# Fitting a minibinder to an acidic face of acyl carrier protein

How does a binder grip a surface that is mostly negative charge with a little exposed grease? This site on an acyl carrier protein from Agaricomycetes poses that problem. Its carboxylates give up water at a cost unless they find polar partners, while the nonpolar side chains among them can be buried only by a close fit.

Target sequence: MSLFRFAARTSALSRAAWSVRSVPRAFVPRAGYASSSGLSKDSIQTRIFDVLKGYEKIDPTKVLTPTASFAKDLGLDSLDAVEVVMAVEEEFSIEIPDAEADAIQSVDQAVDYIAKTPEAH

Starting binder: SKRELRMELRKEVLPPLSAIREEFKAEIEKLKGNPGAQEALKAEMDDYLYIQRKAANKKIEKIVAAQ

Here is the predicted structure of the unmutated complex.
Amino acid sequence: MSLFRFAARTSALSRAAWSVRSVPRAFVPRAGYASSSGLSKDSIQTRIFDVLKGYEKIDPTKVLTPTASFAKDLGLDSLDAVEVVMAVEEEFSIEIPDAEADAIQSVDQAVDYIAKTPEAH
Amino acid sequence: SKRELRMELRKEVLPPLSAIREEFKAEIEKLKGNPGAQEALKAEMDDYLYIQRKAANKKIEKIVAAQ
């Protein structure tokens, strides 16, 4: 009901990004668990692990973790990371914009991106 | 399609950059015993490869947009 009582101002809505000065109340309950792509995060993670296991610069006996960093944990340089992201794009049949691809530095970040990408399958 | 063209062109960018990376690594290996010089050359390699990759992506977007 109150959806538009105060929504008329439509101005720069995100201007107060720095208002987080207040200490959050230690909860970040997000109902944001839903995946836009229809894929579960578990299936996305498993497929990304399979892509990584197929990448020749990654030791096939290495245990992959959900939070593995491409650079720190997997030892990949910047070109290796680009190749991995491109392989992920092919696996899920998507295109990741260059700026977003640069921001993906770990497995969980890739999973989160795919989960919110509607065309991923 | 434009998506297929873009992906194909992006794949073609990587082999030349990888060759440059290997040339840099060979020069870095020649600097054994001088860790400071090795770190400086690694930073130079990373900067060069980043600039080249971004330039190539801009050219790809122009090619795709012209289709």

All structures and binding effects here are computed predictions, not laboratory measurements.

The binder has 67 residues and contacts the target through two helices. On the first, Arg6, Arg10 and Lys11 form salt bridges with target Glu95, Glu89 and Glu90 respectively, and Arg21 with Asp77 and Asp80. On the second, Arg53 and Lys54 pair with target Asp98 and Asp102. Target Leu79, Val82 and Met86 supply nonpolar surface.

Each candidate carries two binder substitutions and is compared with the baseline, the best design so far.

## Lys42Tyr + Arg53Trp

Predicted affinity following Lys42Tyr + Arg53Trp turns out higher. Trp53 gives up the arginine's salt bridges to target Asp98 and Asp102 but stays against Val82, where an indole plausibly makes a better nonpolar cover. Tyr42 grazes target residues Gly75 to Asp77, which the lysine did not steadily reach. The binder also repositions, and neither substitution can take sole credit. Both enter the baseline.

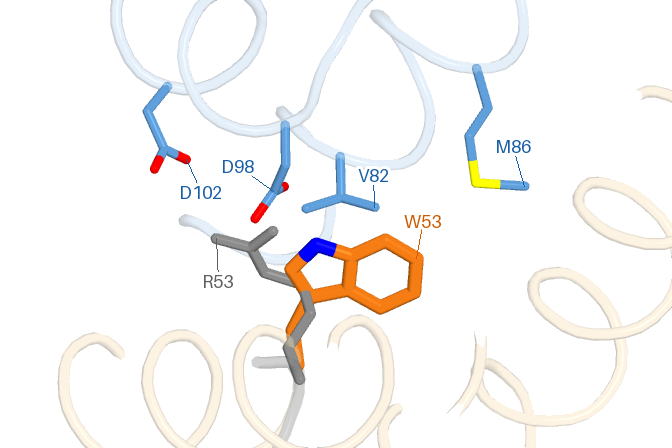
Arg53Trp near target Val82, Met86, Asp98 and Asp102, with the old side chain gray, the new one orange and target residues blue. Dashes in these pictures mark polar contacts in a single prediction; the discussion ignores those that don't recur across predictions.

## Arg10Tyr + Asp46Tyr

Arg10Tyr + Asp46Tyr seems to diminish predicted affinity sharply. Tyr10 still lies against target Met86 but cannot form the salt bridge to Glu89. Tyr46 keeps a backbone hydrogen bond with target Ser78, yet loses the aspartate's side-chain bond to it. Binder Lys11 also parts from Glu90. These polar losses may outweigh the relief of removing a negative charge beside target Asp77.

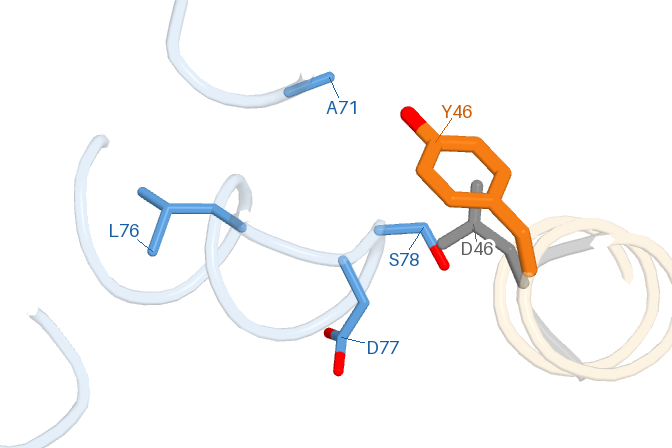
Asp46Tyr beside target Leu76, Asp77 and Ser78.

## Arg6His + Trp53Val

Carrying Arg6His + Trp53Val, the binder is predicted to bind more weakly than the baseline. His6 reaches target Glu95 with a hydrogen bond in place of a salt bridge. Val53 still meets target Val82 but offers much less surface than tryptophan. Either reduction could explain the decline.

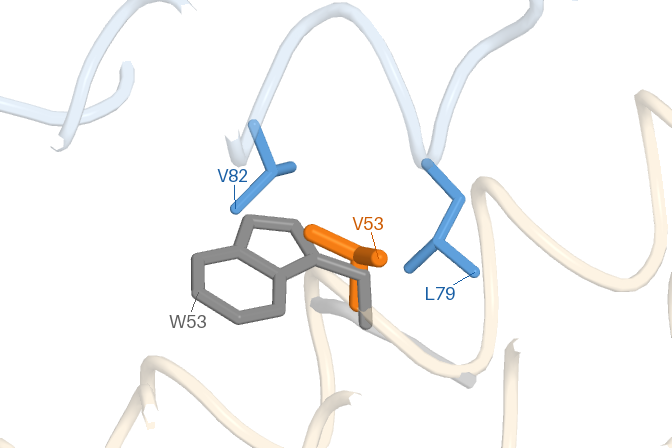
Trp53Val near target Leu79 and Val82, with the old binder laid onto the new pose.

## Lys11Glu + Arg21Lys

Computed affinity following Lys11Glu + Arg21Lys is essentially unchanged. Glu11 loses the salt bridge to target Glu90, while Lys21 preserves those to Asp77 and Asp80. The binder settles differently, bringing Tyr50 against target Ser78 and Trp53 against Met86. Either the Glu90 pairing is dispensable or these gains offset it. The baseline stays.

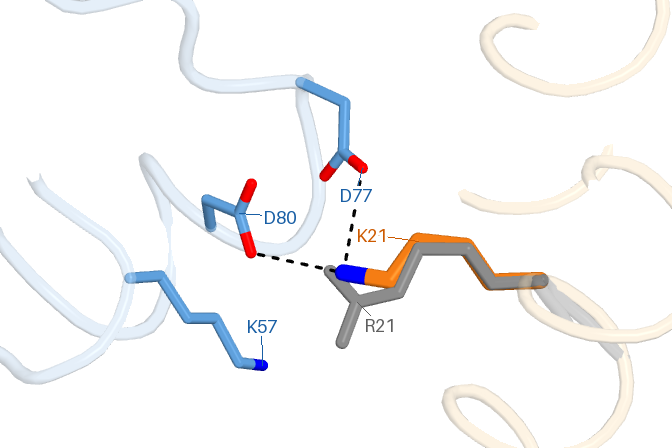
Arg21Lys among target Lys57, Asp77 and Asp80, with the old binder laid onto the new pose.

## Arg6Lys + Tyr42Gln

Arg6Lys + Tyr42Gln appears to lower modelled affinity. Lys6 keeps the salt bridge to target Glu95, so charge loss is not the explanation. Gln42 drops the tyrosine's faint contact, and binder Arg3 loses a backbone hydrogen bond with Glu95. These small changes do not clearly account for the result.

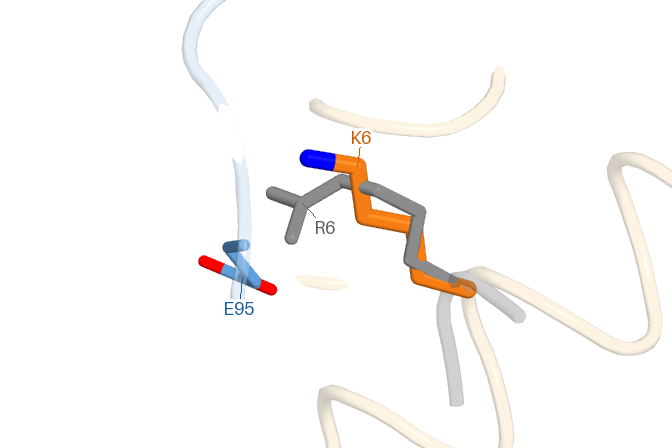
Arg6Lys beside target Glu95.

## Arg6Phe + Tyr42Trp

With Arg6Phe + Tyr42Trp, the binder is expected to be much weaker than the baseline. Phe6 rests against target Glu95 without balancing its charge, and binder Arg3 loses its hold on that residue. Trp42 only brushes target Asp77. An aromatic ring is a poor partner for a carboxylate, making position 6 the likelier cause, though it is not isolated.

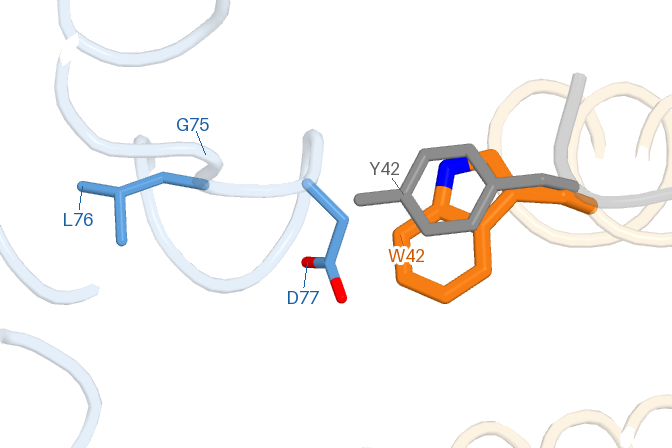
Tyr42Trp near target Gly75, Leu76 and Asp77.

## Leu14Ile + Lys54Arg

Predicted affinity following Leu14Ile + Lys54Arg comes out about the same. Ile14 retains contact with target Glu83 but not Leu79 or Met86. Arg54 keeps the salt bridges to target Asp98 and Asp102, and binder Arg6 gains one to Glu89. Both swaps conserve chemical character, and the gains and losses may cancel. Neither is kept.

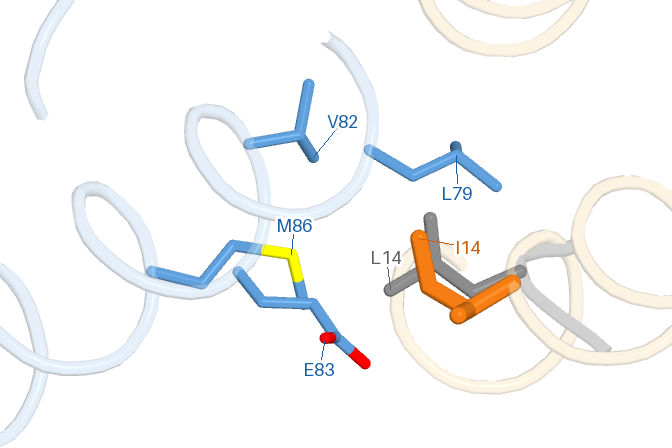
Leu14Ile near target Leu79, Val82, Glu83 and Met86, with the old binder laid onto the new pose.

## Ser18Lys + Asp47Arg

Ser18Lys + Asp47Arg seems to enhance affinity in the prediction. Where the serine only skimmed target Leu79, the longer Lys18 forms a salt bridge with Glu83. Position 47 has no stable contact before or after, although reversing its charge may suit an acidic target from a distance. The new bridge is the most visible explanation, and both substitutions join the baseline.

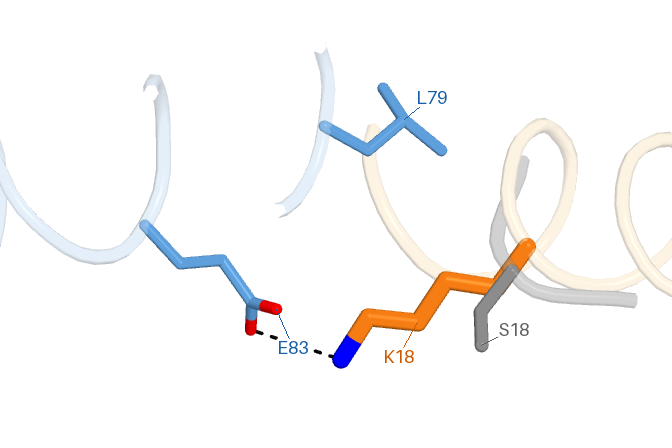
Ser18Lys near target Leu79 and Glu83.

## Glu39Ala + Lys59Arg

Carrying Glu39Ala + Lys59Arg, the binder is predicted to be no different from the baseline. Neither position engages the target in either form, and the interface contacts stay as they were. The pair is set aside.

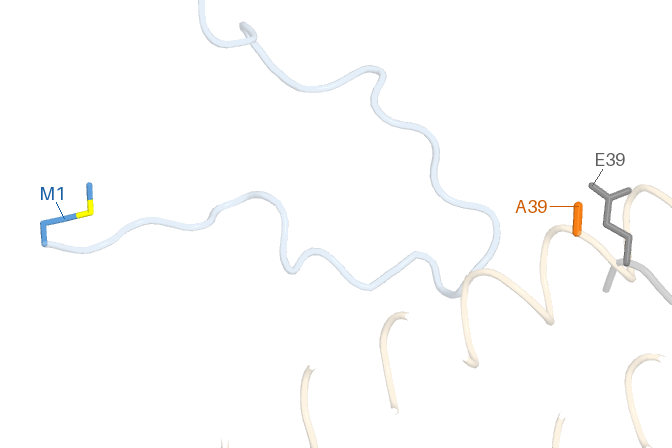
Glu39Ala with target Met1.

## Pro35Glu + Leu49Ala

Modelled affinity following Pro35Glu + Leu49Ala turns out higher. Ala49 sits against target Leu79, which the bulkier leucine only grazed. As the binder resettles, Trp53 also reaches Leu79 while Leu17 leaves it, suggesting that a smaller side chain lets the second helix fit more closely. Position 35 stays off the interface, though replacing proline could affect that helix. Both are carried forward.

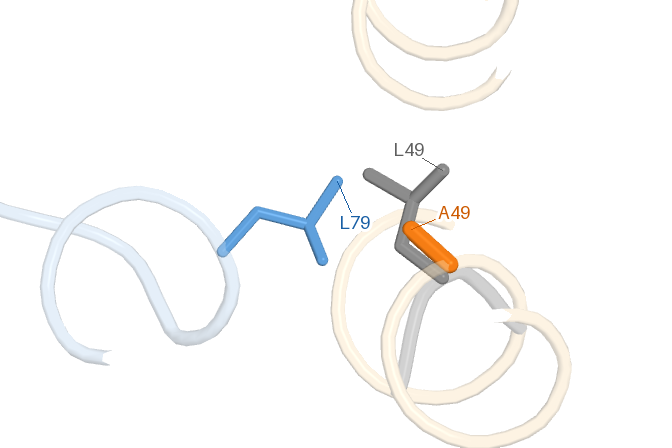
Leu49Ala beside target Leu79, with the old binder laid onto the new pose.

## Glu39Ala + Tyr50His

Glu39Ala + Tyr50His appears to cut computed affinity greatly. Tyr50 lies across target Ser78 and Val82 and hydrogen-bonds to Asp102, whereas the shorter His50 manages only a glancing contact with Asp102. The binder moves, and Trp53 leaves target Leu79. Ala39 makes no contact and appeared earlier in a neutral pair, which points to the missing tyrosine.

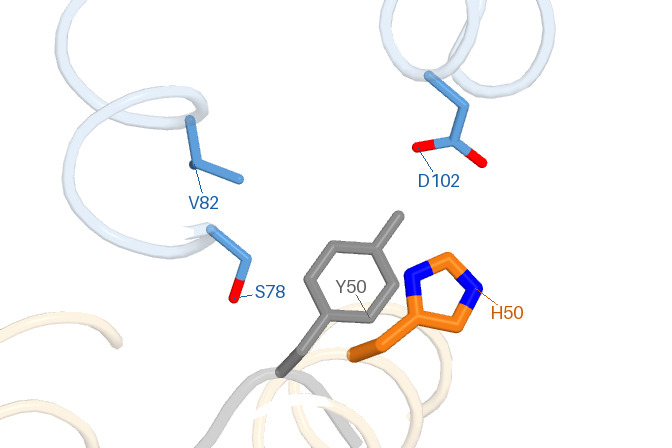
Tyr50His near target Ser78, Val82 and Asp102.

## Lys25Leu + Tyr50His

With Lys25Leu + Tyr50His, the binder is predicted to be far weaker than the baseline. Position 25 has no lasting contact here as lysine or leucine. His50 again loses the packing and the hydrogen bond, and binder Asp46 and Trp53 again loosen from target Ser78 and Leu79. The same pattern with a different partner strengthens the inference that Tyr50 anchors this helix.

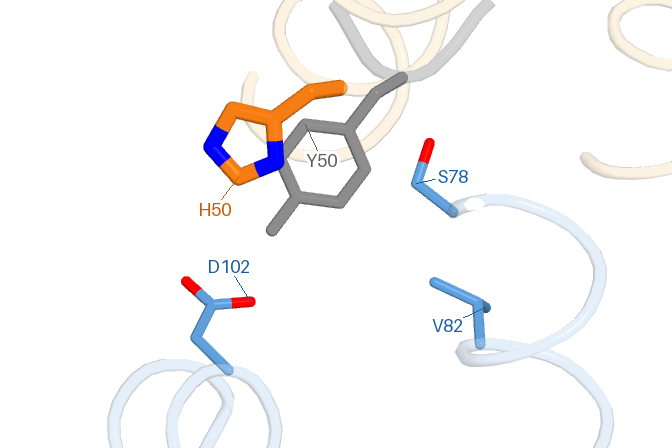
Tyr50His with target Ser78, Val82 and Asp102.

## Arg3Glu + Glu23Arg

Predicted affinity following Arg3Glu + Glu23Arg turns out much lower. Arg3 rests against target Ser93 and Glu95, while Glu3 leaves Ser93 and puts a carboxylate next to that of Glu95. The binder shifts, and position 23 remains out of contact. The pair conserves net charge, so local repulsion is the likely problem.

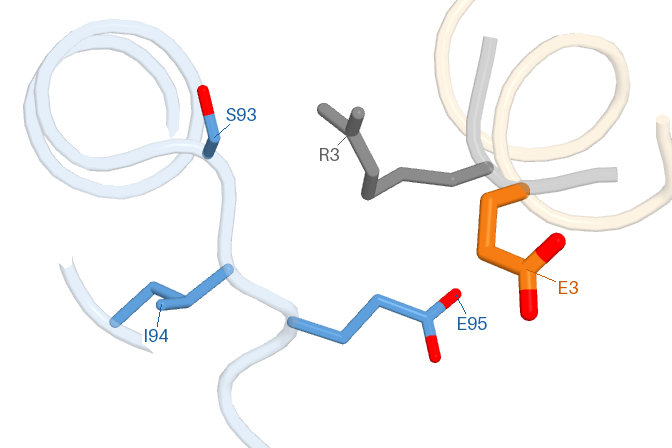
Arg3Glu beside target Ser93, Ile94 and Glu95.

## Asn34Asp + Lys58Ala

Asn34Asp + Lys58Ala seems to leave modelled affinity intact. Position 34, in the binder's loop, and position 58, on its second helix, make no steady contact either way. Making the binder more negative is apparently tolerated at these spots. The baseline is retained.

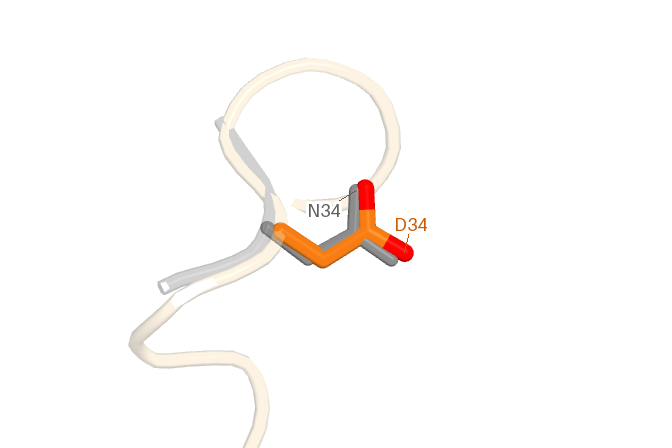
Asn34Asp, with the old binder laid onto the new pose and no target residue near enough to draw.

## Arg3Leu + Arg21Lys

Carrying Arg3Leu + Arg21Lys, the binder is expected to bind about as well as the baseline. Leu3 lies along target Ser93, Ile94 and Glu95, suggesting that position 3 can do without positive charge. Lys21 again keeps the bridges to Asp77 and Asp80. Binder Arg6 gains contacts, while Ala49 and Asn57 release target Leu79 and Asp98. Neither substitution is adopted.

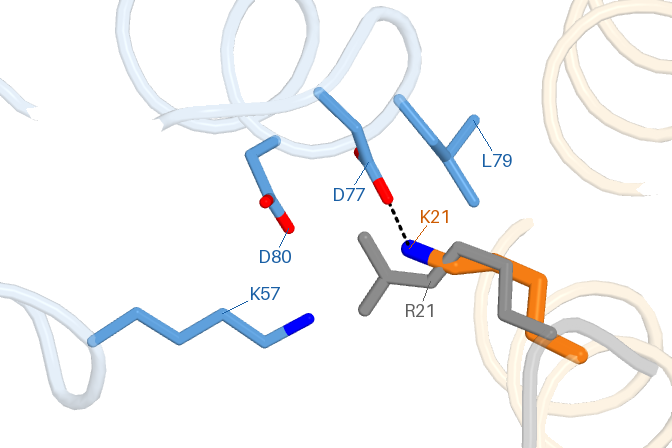
Arg21Lys among target Lys57, Asp77, Leu79 and Asp80.

## Arg3Lys + Tyr42Asp

Computed affinity following Arg3Lys + Tyr42Asp is roughly unchanged. Lys3 stays against target Glu95 and hydrogen-bonds to the Ser93 backbone. Asp42 loses the light contact with target Asp77, suggesting that tyrosine is not essential there. In the adjusted pose, binder Arg21 loses its bridge to Asp80, while Leu14 and Lys18 reach Leu79. The baseline holds.

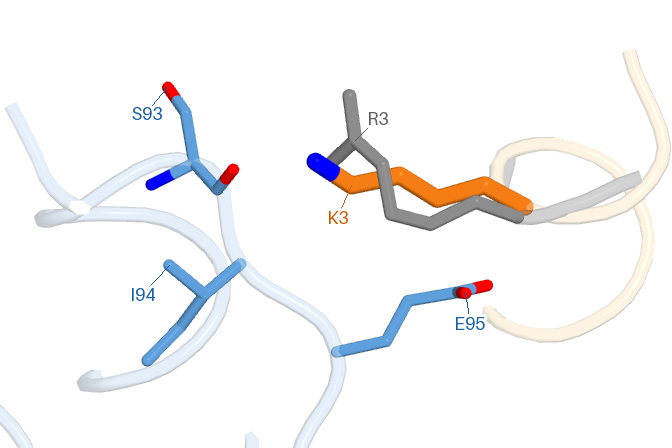
Arg3Lys near target Ser93, Ile94 and Glu95, with the old binder laid onto the new pose.

## Arg3Met + Leu14Ala

Arg3Met + Leu14Ala appears to reduce predicted affinity severely. No reliable bound arrangement emerges, so new contacts cannot be described. Because position 3 tolerated nonpolar leucine, suspicion falls on Ala14, which is probably too small to cover target Glu83 and Met86 as Leu14 does. This remains an inference.

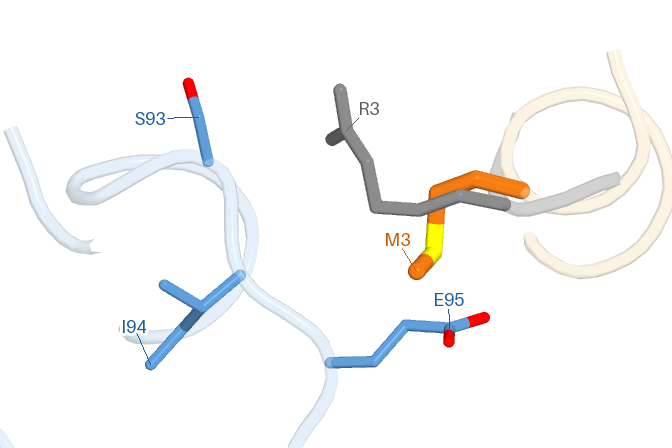
Arg3Met near target Ser93, Ile94 and Glu95, with the variant laid onto the earlier design's pose.

## Lys18Glu + Ala19Leu

With Lys18Glu + Ala19Leu, the binder is predicted to be much weaker than the baseline. Glu18 finds a salt bridge to target Lys57, but loses the one to Glu83 and sits near the negative charges of both Asp80 and Glu83. Position 19 makes no stable contact in either form. Repulsion from the acidic cluster probably outweighs the new pairing.

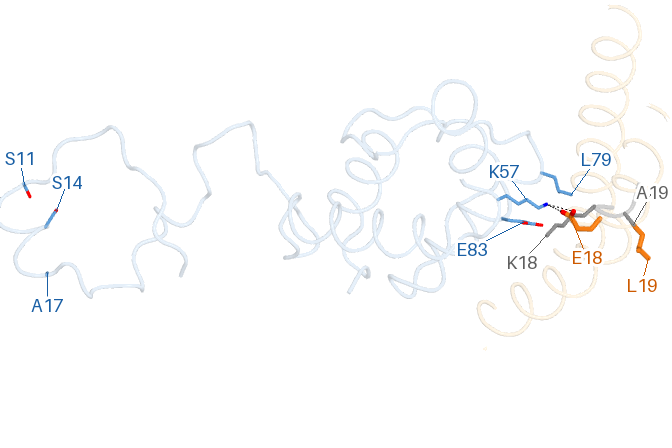
Lys18Glu + Ala19Leu with target residues including Lys57, Leu79 and Glu83.

## What this target wants from a binder

The best design carries Ser18Lys + Pro35Glu + Lys42Tyr + Asp47Arg + Leu49Ala + Arg53Trp. It is predicted to bind far better than the starting binder, with a confidently modelled interface.

Final binder: SKRELRMELRKEVLPPLKAIREEFKAEIEKLKGNEGAQEALYAEMDRYAYIQWKAANKKIEKIVAAQ

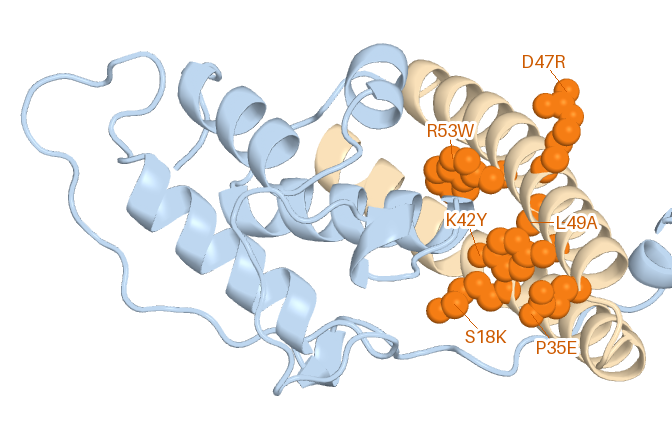
The final complex, with the target pale blue, the binder pale orange and side chains that differ from the start as orange spheres.

The predictions favor a fitted nonpolar center. On the binder, that means a small residue at 49 and a broad aromatic at 53 over target Leu79 and Val82, with a substantial aliphatic side chain at 14 near Glu83 and Met86. Tyr50 has the clearest support, combining packing with a hydrogen bond to target Asp102.

Around that center, they favor positive side chains facing particular acids: Arg6 at target Glu95, Arg10 at Glu89, Lys18 at Glu83, arginine or lysine at 21 for Asp77 and Asp80, and either at 54 for Asp102. Binder Asp46 is an acid worth keeping, apparently for its hydrogen bonds to target Ser78.

They disfavor acids at binder positions 3 and 18, aromatic replacements at 6, 10 and 46, and smaller side chains at 14, 50 and 53. Because the substitutions come in pairs, these individual assignments are inferences, but together they suggest that where a charge sits matters more than the binder's total charge.